# Fitting a minibinder to a SUKH-3 domain protein

A tryptophan sits on a loop of this target, a SUKH-3 domain-containing protein from Actinomycetes, with arginines and a lysine for company. The site offers both flat, greasy surface and positive charge, and a 63-residue helical minibinder was modelled against it.

Target sequence: MRGPWRMRFAEAGLIMHEAAERFLAEFGGLYVNVHGPGISVARTPFEFDPELLIGEEDRFTAWSEEIGRHIFPLGELDEGRHDLGIDEFSEIYLVDRWAATFGRMPQAMENLVLGVKPRRLTG

Starting binder: VSDRDIDYVADVLHREFGIDPADAREIVAEWLEEHGVDEFDVSFLDYDLRQSLADAVRAEIRR

Modelled complex:
Amino acid sequence: MRGPWRMRFAEAGLIMHEAAERFLAEFGGLYVNVHGPGISVARTPFEFDPELLIGEEDRFTAWSEEIGRHIFPLGELDEGRHDLGIDEFSEIYLVDRWAATFGRMPQAMENLVLGVKPRRLTG
Amino acid sequence: VSDRDIDYVADVLHREFGIDPADAREIVAEWLEEHGVDEFDVSFLDYDLRQSLADAVRAEIRR
């Protein structure tokens, strides 16, 4: 059974769509501890655990509306510096004061592991 | 750039180059402004820029 985060996110209007469910069934709880030079940026650790993003719901709803997608919380990049999310098409995002994309799965996972700079969506 | 951005960069310099964040913060703030680094790029600085910044901070601390 998943933790209490599913209900908290649903109360905020963040409904776990099928792409998020499949992603978290396969990768939920994974911590990837990478470091060092990457293809275009340094490789940094990342973790898939939506519980880490309890309290950040408004950021996800705001960016979902701005981008026109349903971005569900996944976890964190760089020890909590940036929030990771997934939309209904399996596109992986960073959301902060800006939003950026790693593209769709499975390429997005390769980009995270290999240190590819995400593409900024707003600026 | 924000205080959050400056704190992040100072922490990177501490972790990667052993520079004391207290000594680095003001120099980092000036460097980021002089080089026009925006809030997205500050999060994804490549290794060469980090090295250049560390060198600049070390030189300034020695003065």
């Amino acid at each position: 059974m998943r933790g209490p985060w599913r209900m908290r996110f649903a109360e905020a209007g963040l409904i776990m769509h099928e792409a998020a469910e499949r992603f978290l069934a396969e990768f939920g709880g994974l911590y990837v501890n990478v470091h060092g030079p990457g293809i275009s940026v340094a490789r940094t650790p990342f973790e898939f655990d939506p519980e880490l993003l309890i309290g950040e719901e408004d950021r996800f709803t705001a960016w979902s509306e701005e981008i026109g997608r349903h971005i569900f919380p996944l976890g964190e990049l760089d020890e909590g510096r940036h929030d990771l999310g997934i939309d209904e098409f399996s596109e992986i995002y960073l959301v902060d004061r800006w939003a950026a994309t790693f593209g769709r799965m499975p390429q997005a996972m390769e980009n995270l592991v290999l240190g590819v700079k995400p593409r900024r969506l707003t600026g | 750039v924000s205080d959050r951005d400056i704190d992040y960069v100072a922490d990177v310099l501490h972790r990667e180059f052993g520079i004391d964040p207290a000594d680095a913060r003001e120099i980092v703030a000036e460097w980021l402004e002089e080089h026009g680094v925006d809030e997205f790029d500050v999060s994804f600085l490549d290794y060469d820029l980090r090295q250049s910044l560390a060198d600049a901070v070390r030189a300034e601390i020695r003065r």

Every structure and binding effect here is a model's plausible guess, computed and never measured.

At the start, the binder's Phe40 and Phe44 lay against the target's Trp98, while nearby acidic side chains paired with the target's Arg97, Lys117 and Arg120. Each step mutated the best design so far, called the parent. Mutations always refer to the binder.

## Step 1: Y47N

The binder's Tyr47, in helix 4, had no lasting contact with the target. Against the starting design, Y47N was predicted to bind far better, and it became the parent.

Asn47 hydrogen-bonded to the backbone of the target's Gly38 and Ile39, packed against target Ser40 and formed a backbone-to-backbone bond with it. The binder's Arg50 also settled onto target Ala42. A short amide probably suits this loop because it can satisfy exposed backbone groups at close range.

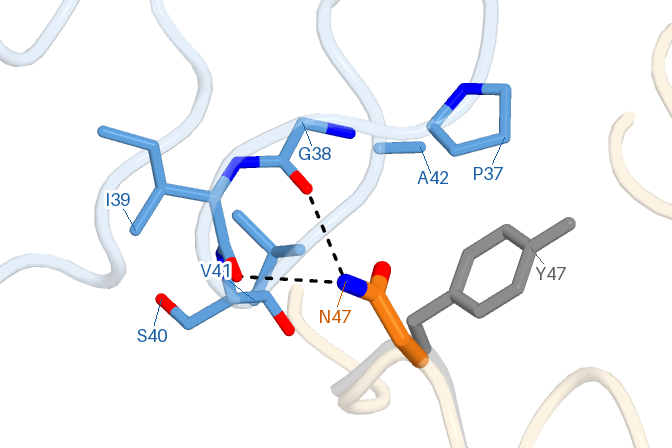
Y47N beside target Gly38, Ile39 and Ser40, with the old binder laid onto the new pose (old side chain gray, new one orange, target blue). Throughout, dashed lines are the polar contacts of just the one model drawn; the discussion ignores those that don't recur across predictions.

## Step 2: Y8E + D38Q

The binder's Tyr8, in helix 1, rested on target Asp78 and Arg81 and hydrogen-bonded to the former. Binder Asp38, in a loop, formed a salt bridge with target Arg120. With both mutated, predicted binding ended up far worse.

The variant could not be placed reliably. Losing the ring, putting an acid near Asp78 or removing the salt bridge could each have contributed.

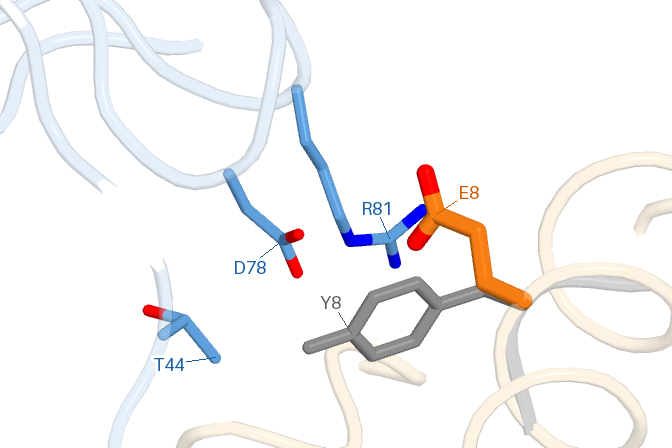
Y8E near target Thr44, Asp78 and Arg81, with the variant laid onto the earlier pose.

## Step 3: F40D

The binder's Phe40, in helix 3, nestled among the target's Trp98, Ala100, Lys117, Pro118 and Arg120. Computed against the parent, F40D was strongly negative for binding.

Asp40 formed salt bridges with target Arg97 and Arg120 and a hydrogen bond to Trp98, but lost touch with Ala100, Lys117 and Pro118. Charge pairing apparently could not replace a buried ring.

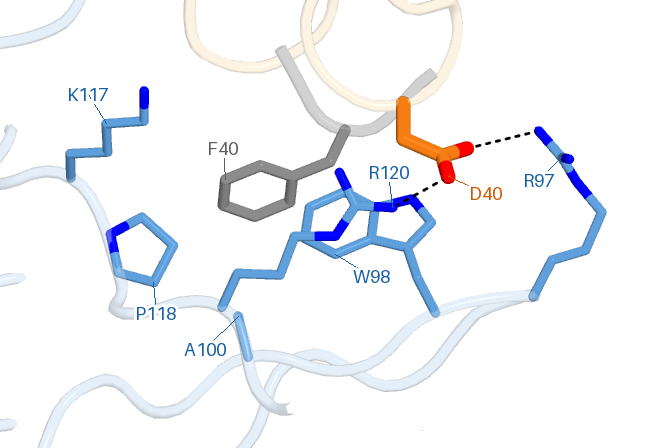
F40D among target Arg97, Trp98, Ala100, Lys117, Pro118 and Arg120.

## Step 4: F40I

Isoleucine next replaced the same binder ring beside target Trp98 and Pro118. With the parent as the baseline, F40I sharply lowered predicted affinity.

No dependable pose emerged. Greasiness alone seems insufficient here, perhaps because a short, branched side chain cannot fill a space suited to a flat ring.

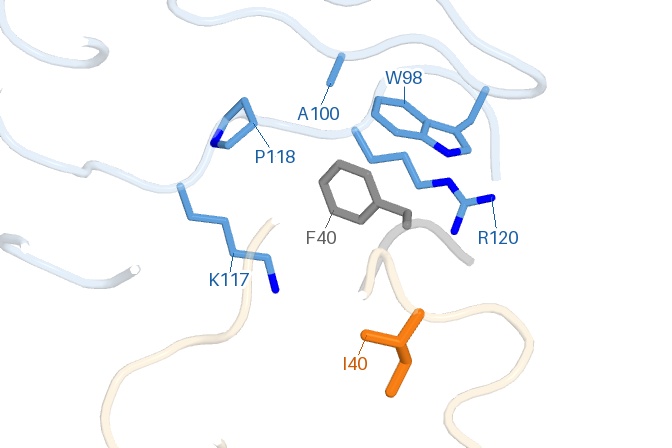
F40I near target Trp98, Ala100 and Pro118, with the variant laid onto the earlier pose.

## Step 5: R4H

The binder's Arg4, in helix 1, sat near like charges on target Arg81 and Arg97. R4H and the parent came out roughly equivalent in predicted binding, so the parent stayed.

His4 removed that pairing and hydrogen-bonded to Arg81. Any repulsion had probably been mild, as it often is between flexible, water-exposed side chains.

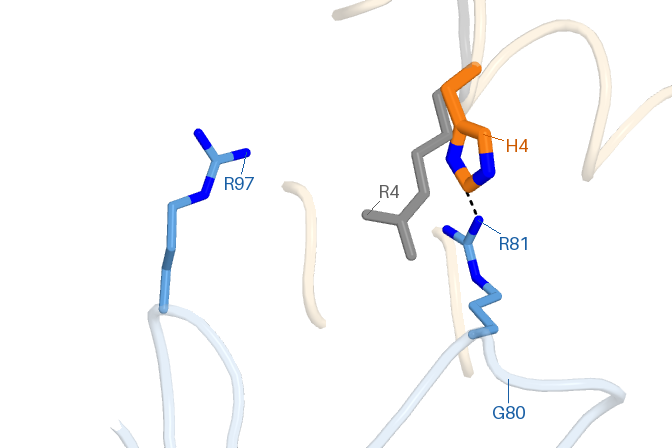
R4H beside target Gly80, Arg81 and Arg97.

## Step 6: D38S + R50L

Binder Asp38 paired with target Arg120, and binder Arg50 leaned on target Ala42. With D38S + R50L, the binder was expected to bind worse.

Ser38 only grazed Arg120, and Leu50 found no stable partner. In helix 1, the binder's Asp5 lost its salt bridge to target Arg81 and Tyr8 its hydrogen bond to target Asp78. Either mutation could have been responsible.

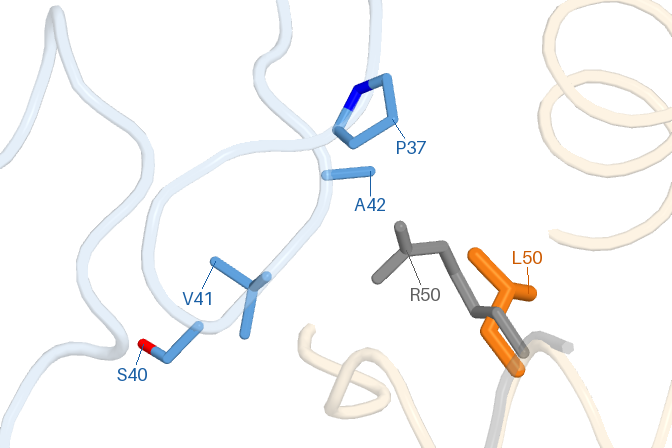
R50L near target Ser40, Val41 and Ala42.

## Step 7: Y8Q + N47I

The binder's Tyr8 lay on target Asp78 and Arg81, while its Asn47 held the loop from target Gly38 to Ser40. The computed effect of this pair on binding was strongly negative.

The model found no convincing placement. Isoleucine's side chain cannot hydrogen-bond and glutamine lacks a ring, so both sites may have suffered.

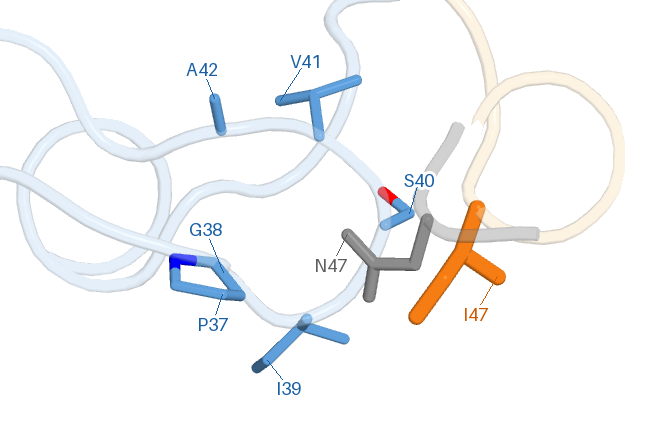
N47I beside target Gly38, Ile39 and Ser40.

## Step 8: E39W

The binder's Glu39, in helix 3, packed against target Arg97 and Trp98, formed a salt bridge with Arg97 and sat near the like-charged Asp96. E39W kept predicted affinity near the parent's level and was not adopted.

Trp39 preserved the packing while shedding both the salt bridge and the like-charge pairing. Those changes may have cancelled, though contacts also shifted elsewhere.

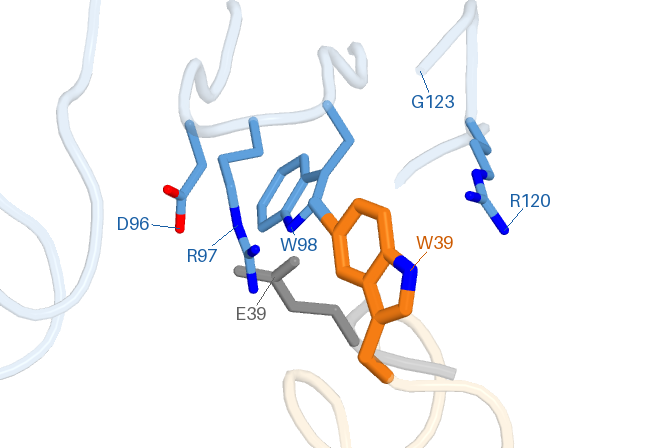
E39W beside target Asp96, Arg97 and Trp98.

## Step 9: V37I + R62A

Neither the binder's Val37, in a loop, nor its Arg62, in helix 4, touched the target consistently. Relative to the parent, the pair was predicted to bind better, and both mutations were carried forward.

The new residues also stayed off the target. Binder Glu39 no longer sat close to target Asp96, but the contacts do not clearly explain the gain.

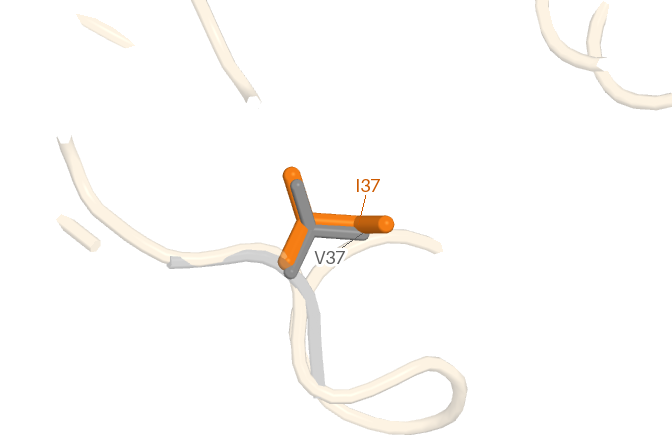
V37I, with no target residue close enough to be drawn.

## Step 10: E39D + V42L

Binder Glu39 paired with target Arg97 and rested on Trp98, while binder Val42, also in helix 3, brushed target Arg81. As for this combination, modelled binding ended up worse.

Asp39 kept the salt bridge but lost the Trp98 packing, and Leu42 still only brushed Arg81. The binder's Tyr8 and Ser43 lost hydrogen bonds to target Asp78 and Arg81, respectively. Shorter reach at 39 or extra bulk at 42 might account for it.

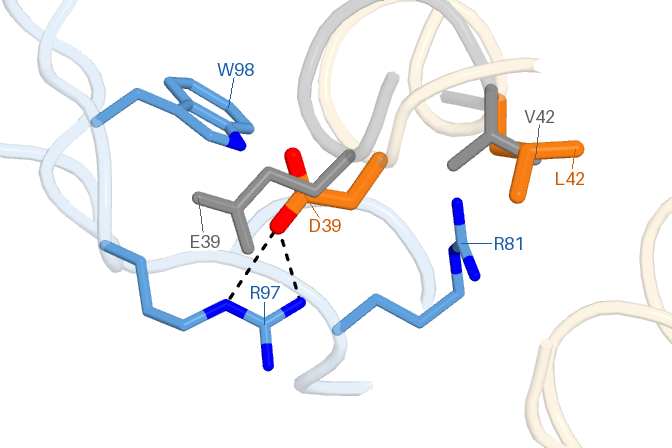
E39D + V42L near target Arg81, Arg97 and Trp98.

## Step 11: F40Y

F40Y added a hydroxyl to the binder ring lying among target Trp98, Ala100, Lys117, Pro118 and Arg120. Computed against the parent, it was heavily unfavorable for binding.

Tyr40 hydrogen-bonded to the backbone of Pro118 but stopped packing against that residue and Ala100. Like aspartate, it gave up nonpolar contact for a polar one. Together with the isoleucine result, this suggests a pocket closely matched to phenylalanine.

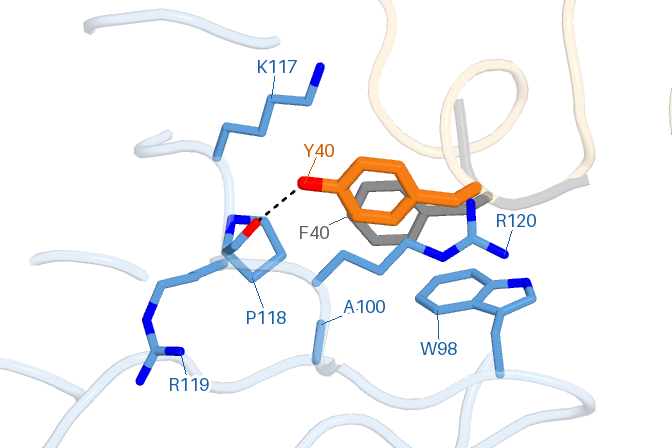
F40Y among target Trp98, Ala100, Lys117, Pro118 and Arg120.

## Step 12: D46F

The binder's Asp46, in the loop before helix 4, made only glancing contact with target Ser40 and Val41. From the parent's baseline, D46F lowered predicted affinity steeply.

No trustworthy pose was found, and such light contacts explain little. Aspartate often caps the start of a helix, so it may have helped position neighboring Asn47.

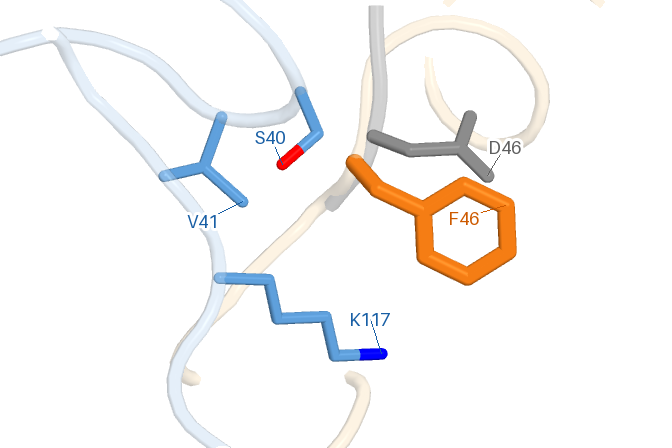
D46F near target Ser40, Val41 and Lys117.

## Step 13: Y8D + R50F

The binder's Tyr8 spanned target Asp78 and Arg81, and its Arg50 touched target Ala42. The double mutant was predicted to bind far worse than the parent.

Asp8 gained a salt bridge with Arg81 but lost Asp78, and Phe50 made no lasting contact. Binder Ser43 also let go of target Arg81 and His82. Again a new charge pair was not enough, though the blame cannot be divided between the mutations.

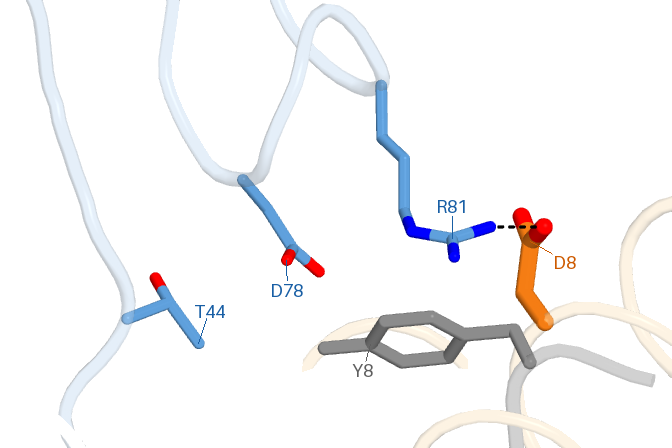
Y8D beside target Thr44, Asp78 and Arg81.

## Step 14: I19L

The binder's Ile19 sat in a loop with no regular target contact. With I19L, the binder was expected to bind about as well as before, and the parent was kept.

Leu19 stayed off the target too, as might be expected of a conservative swap. Binder Glu39 picked up bonds to target Trp98 and Arg120, without evident benefit.

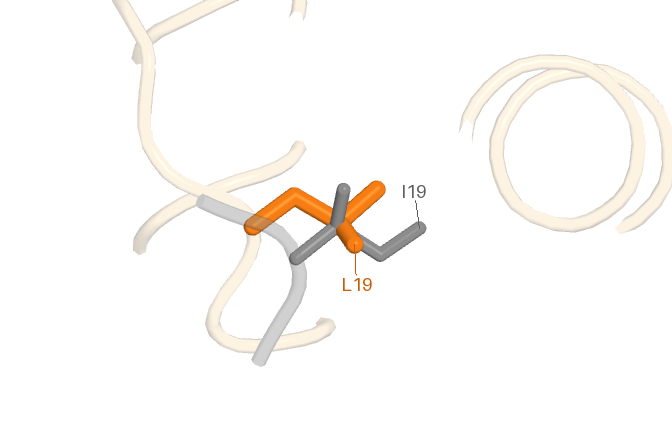
I19L, with no target residue near enough to show.

## Step 15: R4H + E16K

Binder Arg4 lay near the like-charged target Arg81, and binder Glu16, also in helix 1, packed against target Pro37. The computed outcome was negative for binding.

His4 now merely skimmed Arg81, and Lys16 left Pro37 for a faint contact with target His35. Binder Phe44 also lost its packing on target Val41. Since R4H alone was neutral in an earlier parent, E16K is the likelier cause, although it was never isolated.

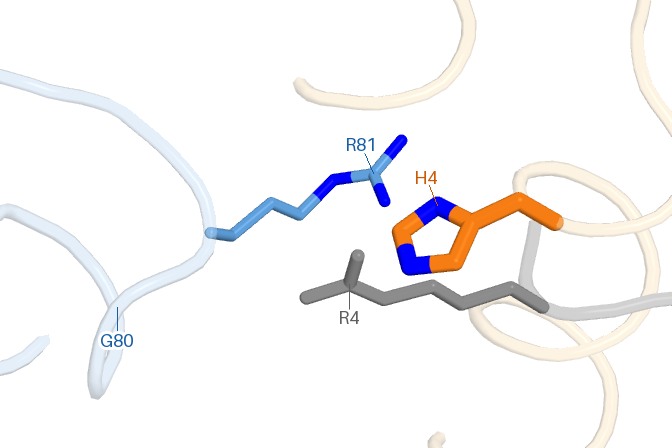
R4H near target Gly80 and Arg81.

## Step 16: V12L + V42A

The binder's Val12, in helix 1, had no settled target contact, and its Val42 just brushed target Arg81. Compared with the parent, the pair raised predicted affinity, and both mutations were kept.

Leu12 lightly reached target Thr44 and Asp78, while Ala42 made no steady contact. Slightly better seating is conceivable, but these small changes do not explain the gain or show which mutation supplied it.

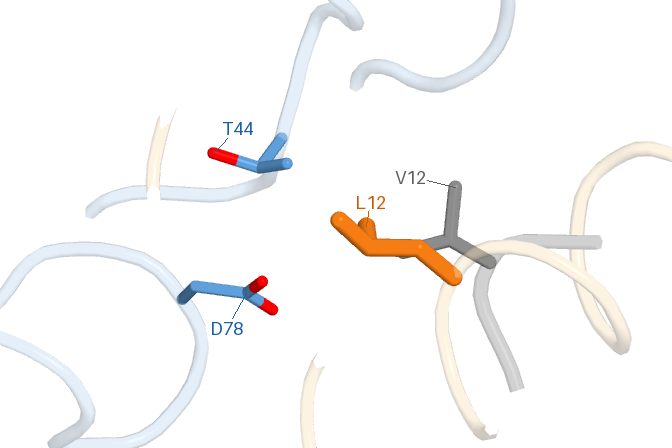
V12L near target Thr44 and Asp78.

## Step 17: D5I + N47Q

Binder Asp5 formed salt bridges with target Arg81 and Arg97, and binder Asn47 bonded to the backbone from target Gly38 to Ser40. Against the parent, this variant's predicted binding was far worse.

Ile5 lost both salt bridges, and Gln47 scarcely met Ser40. Glutamine carries the same amide as asparagine, but its extra carbon may have spoiled the geometry. Either loss could have been costly.

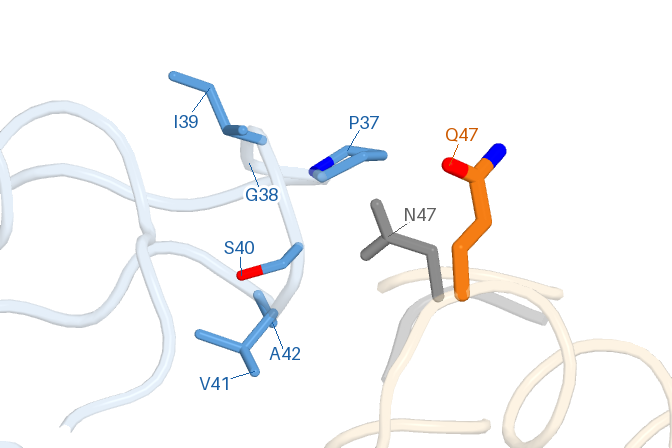
N47Q beside target Gly38, Ile39 and Ser40.

## Step 18: E16F + L45K

The binder's Glu16 rested on target Pro37, and its loop residue Leu45 grazed target Ser40 and Val41. With these two mutated, modelled binding ended up much weaker.

The complex could not be modelled with confidence, leaving the cause open. A ring may have crowded Pro37, or lysine may have disturbed the binder's own packing.

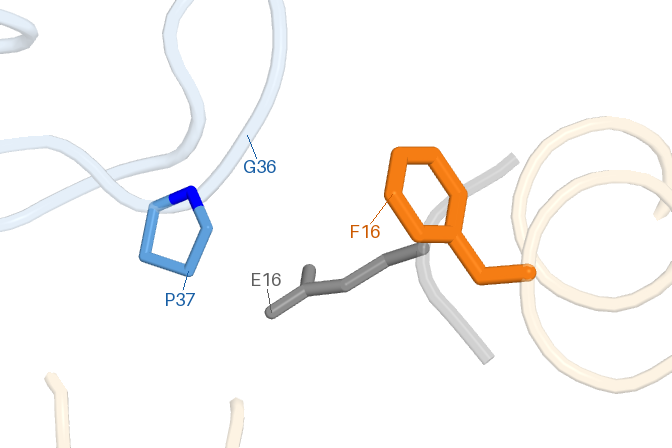
E16F near target Gly36 and Pro37, with the variant laid onto the earlier pose.

## Step 19: N47K + R50I

Both residues faced the same target loop, binder Asn47 at Gly38 to Ser40 and binder Arg50 at Ala42. Computed against the parent, the pair was strongly negative for binding.

Lys47 packed against target Ile39 and kept the backbone-to-backbone bond with Ser40, but the hydrogen bonds to Gly38 and Ile39 vanished. Ile50 lost Ala42. The result fits a need for asparagine at 47, though R50I may also have hurt.

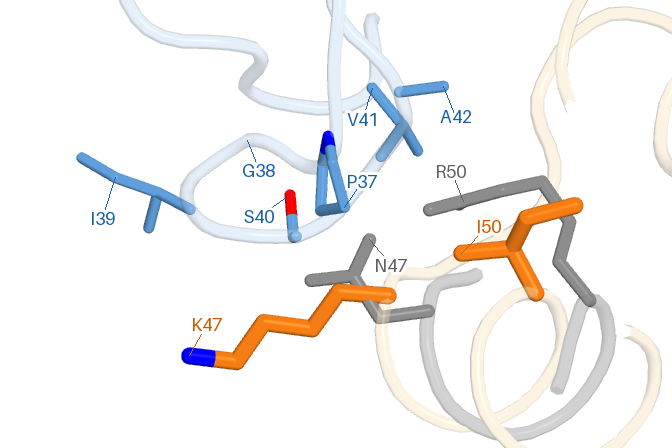
N47K + R50I along the target loop from Pro37 to Ala42.

## What this target wants

The best design came from step 16 and carried V12L + V37I + V42A + Y47N + R62A. It was predicted to bind far better than the start, with a confidently modelled interface.

Final binder: VSDRDIDYVADLLHREFGIDPADAREIVAEWLEEHGIDEFDASFLDNDLRQSLADAVRAEIAR

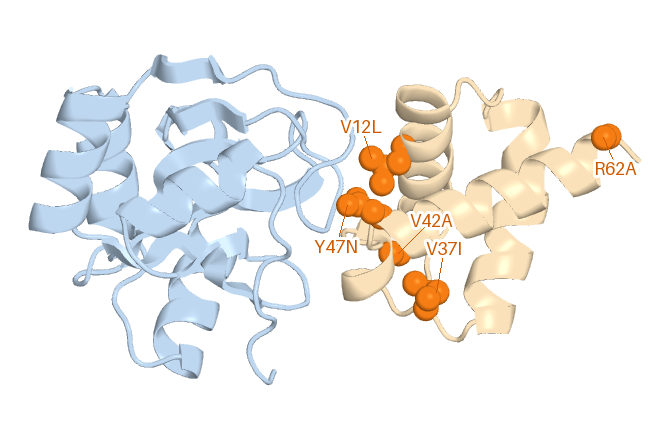
The final complex, with the target pale blue, the binder pale orange and side chains that differ from the start as orange spheres.

The predictions favor phenylalanine at binder position 40, against target Trp98, Ala100 and Pro118, and asparagine at 47, bonding to the backbone of the target's Gly38 to Ser40 loop. Single mutations support both choices. Binder Phe44 also packed broadly, reaching target Val41, Leu94 and Trp98 among others, but was never varied.

Around that core, the modelled interface used acids at binder positions 5, 38 and 41, facing target Arg81 and Arg97, Arg120, and Lys117, respectively. Binder Tyr8 and Arg15 engaged target Asp78, Ser43 bonded to target Arg81 and His82, Glu16 met target Pro37, and Arg50 met target Ala42. These are less certain requirements, since they were changed only in pairs or not at all. Binder positions 4, 19 and 39 each tolerated a substitution.

The predictions argue against trading the ring's fit at 40 for polar bonds or a branched side chain, putting a bulky ring in place of Asp46 and, more tentatively, using longer or greasier side chains at 47. Despite this target's positive charge, they favor close packing and well-placed backbone hydrogen bonds over extra salt bridges.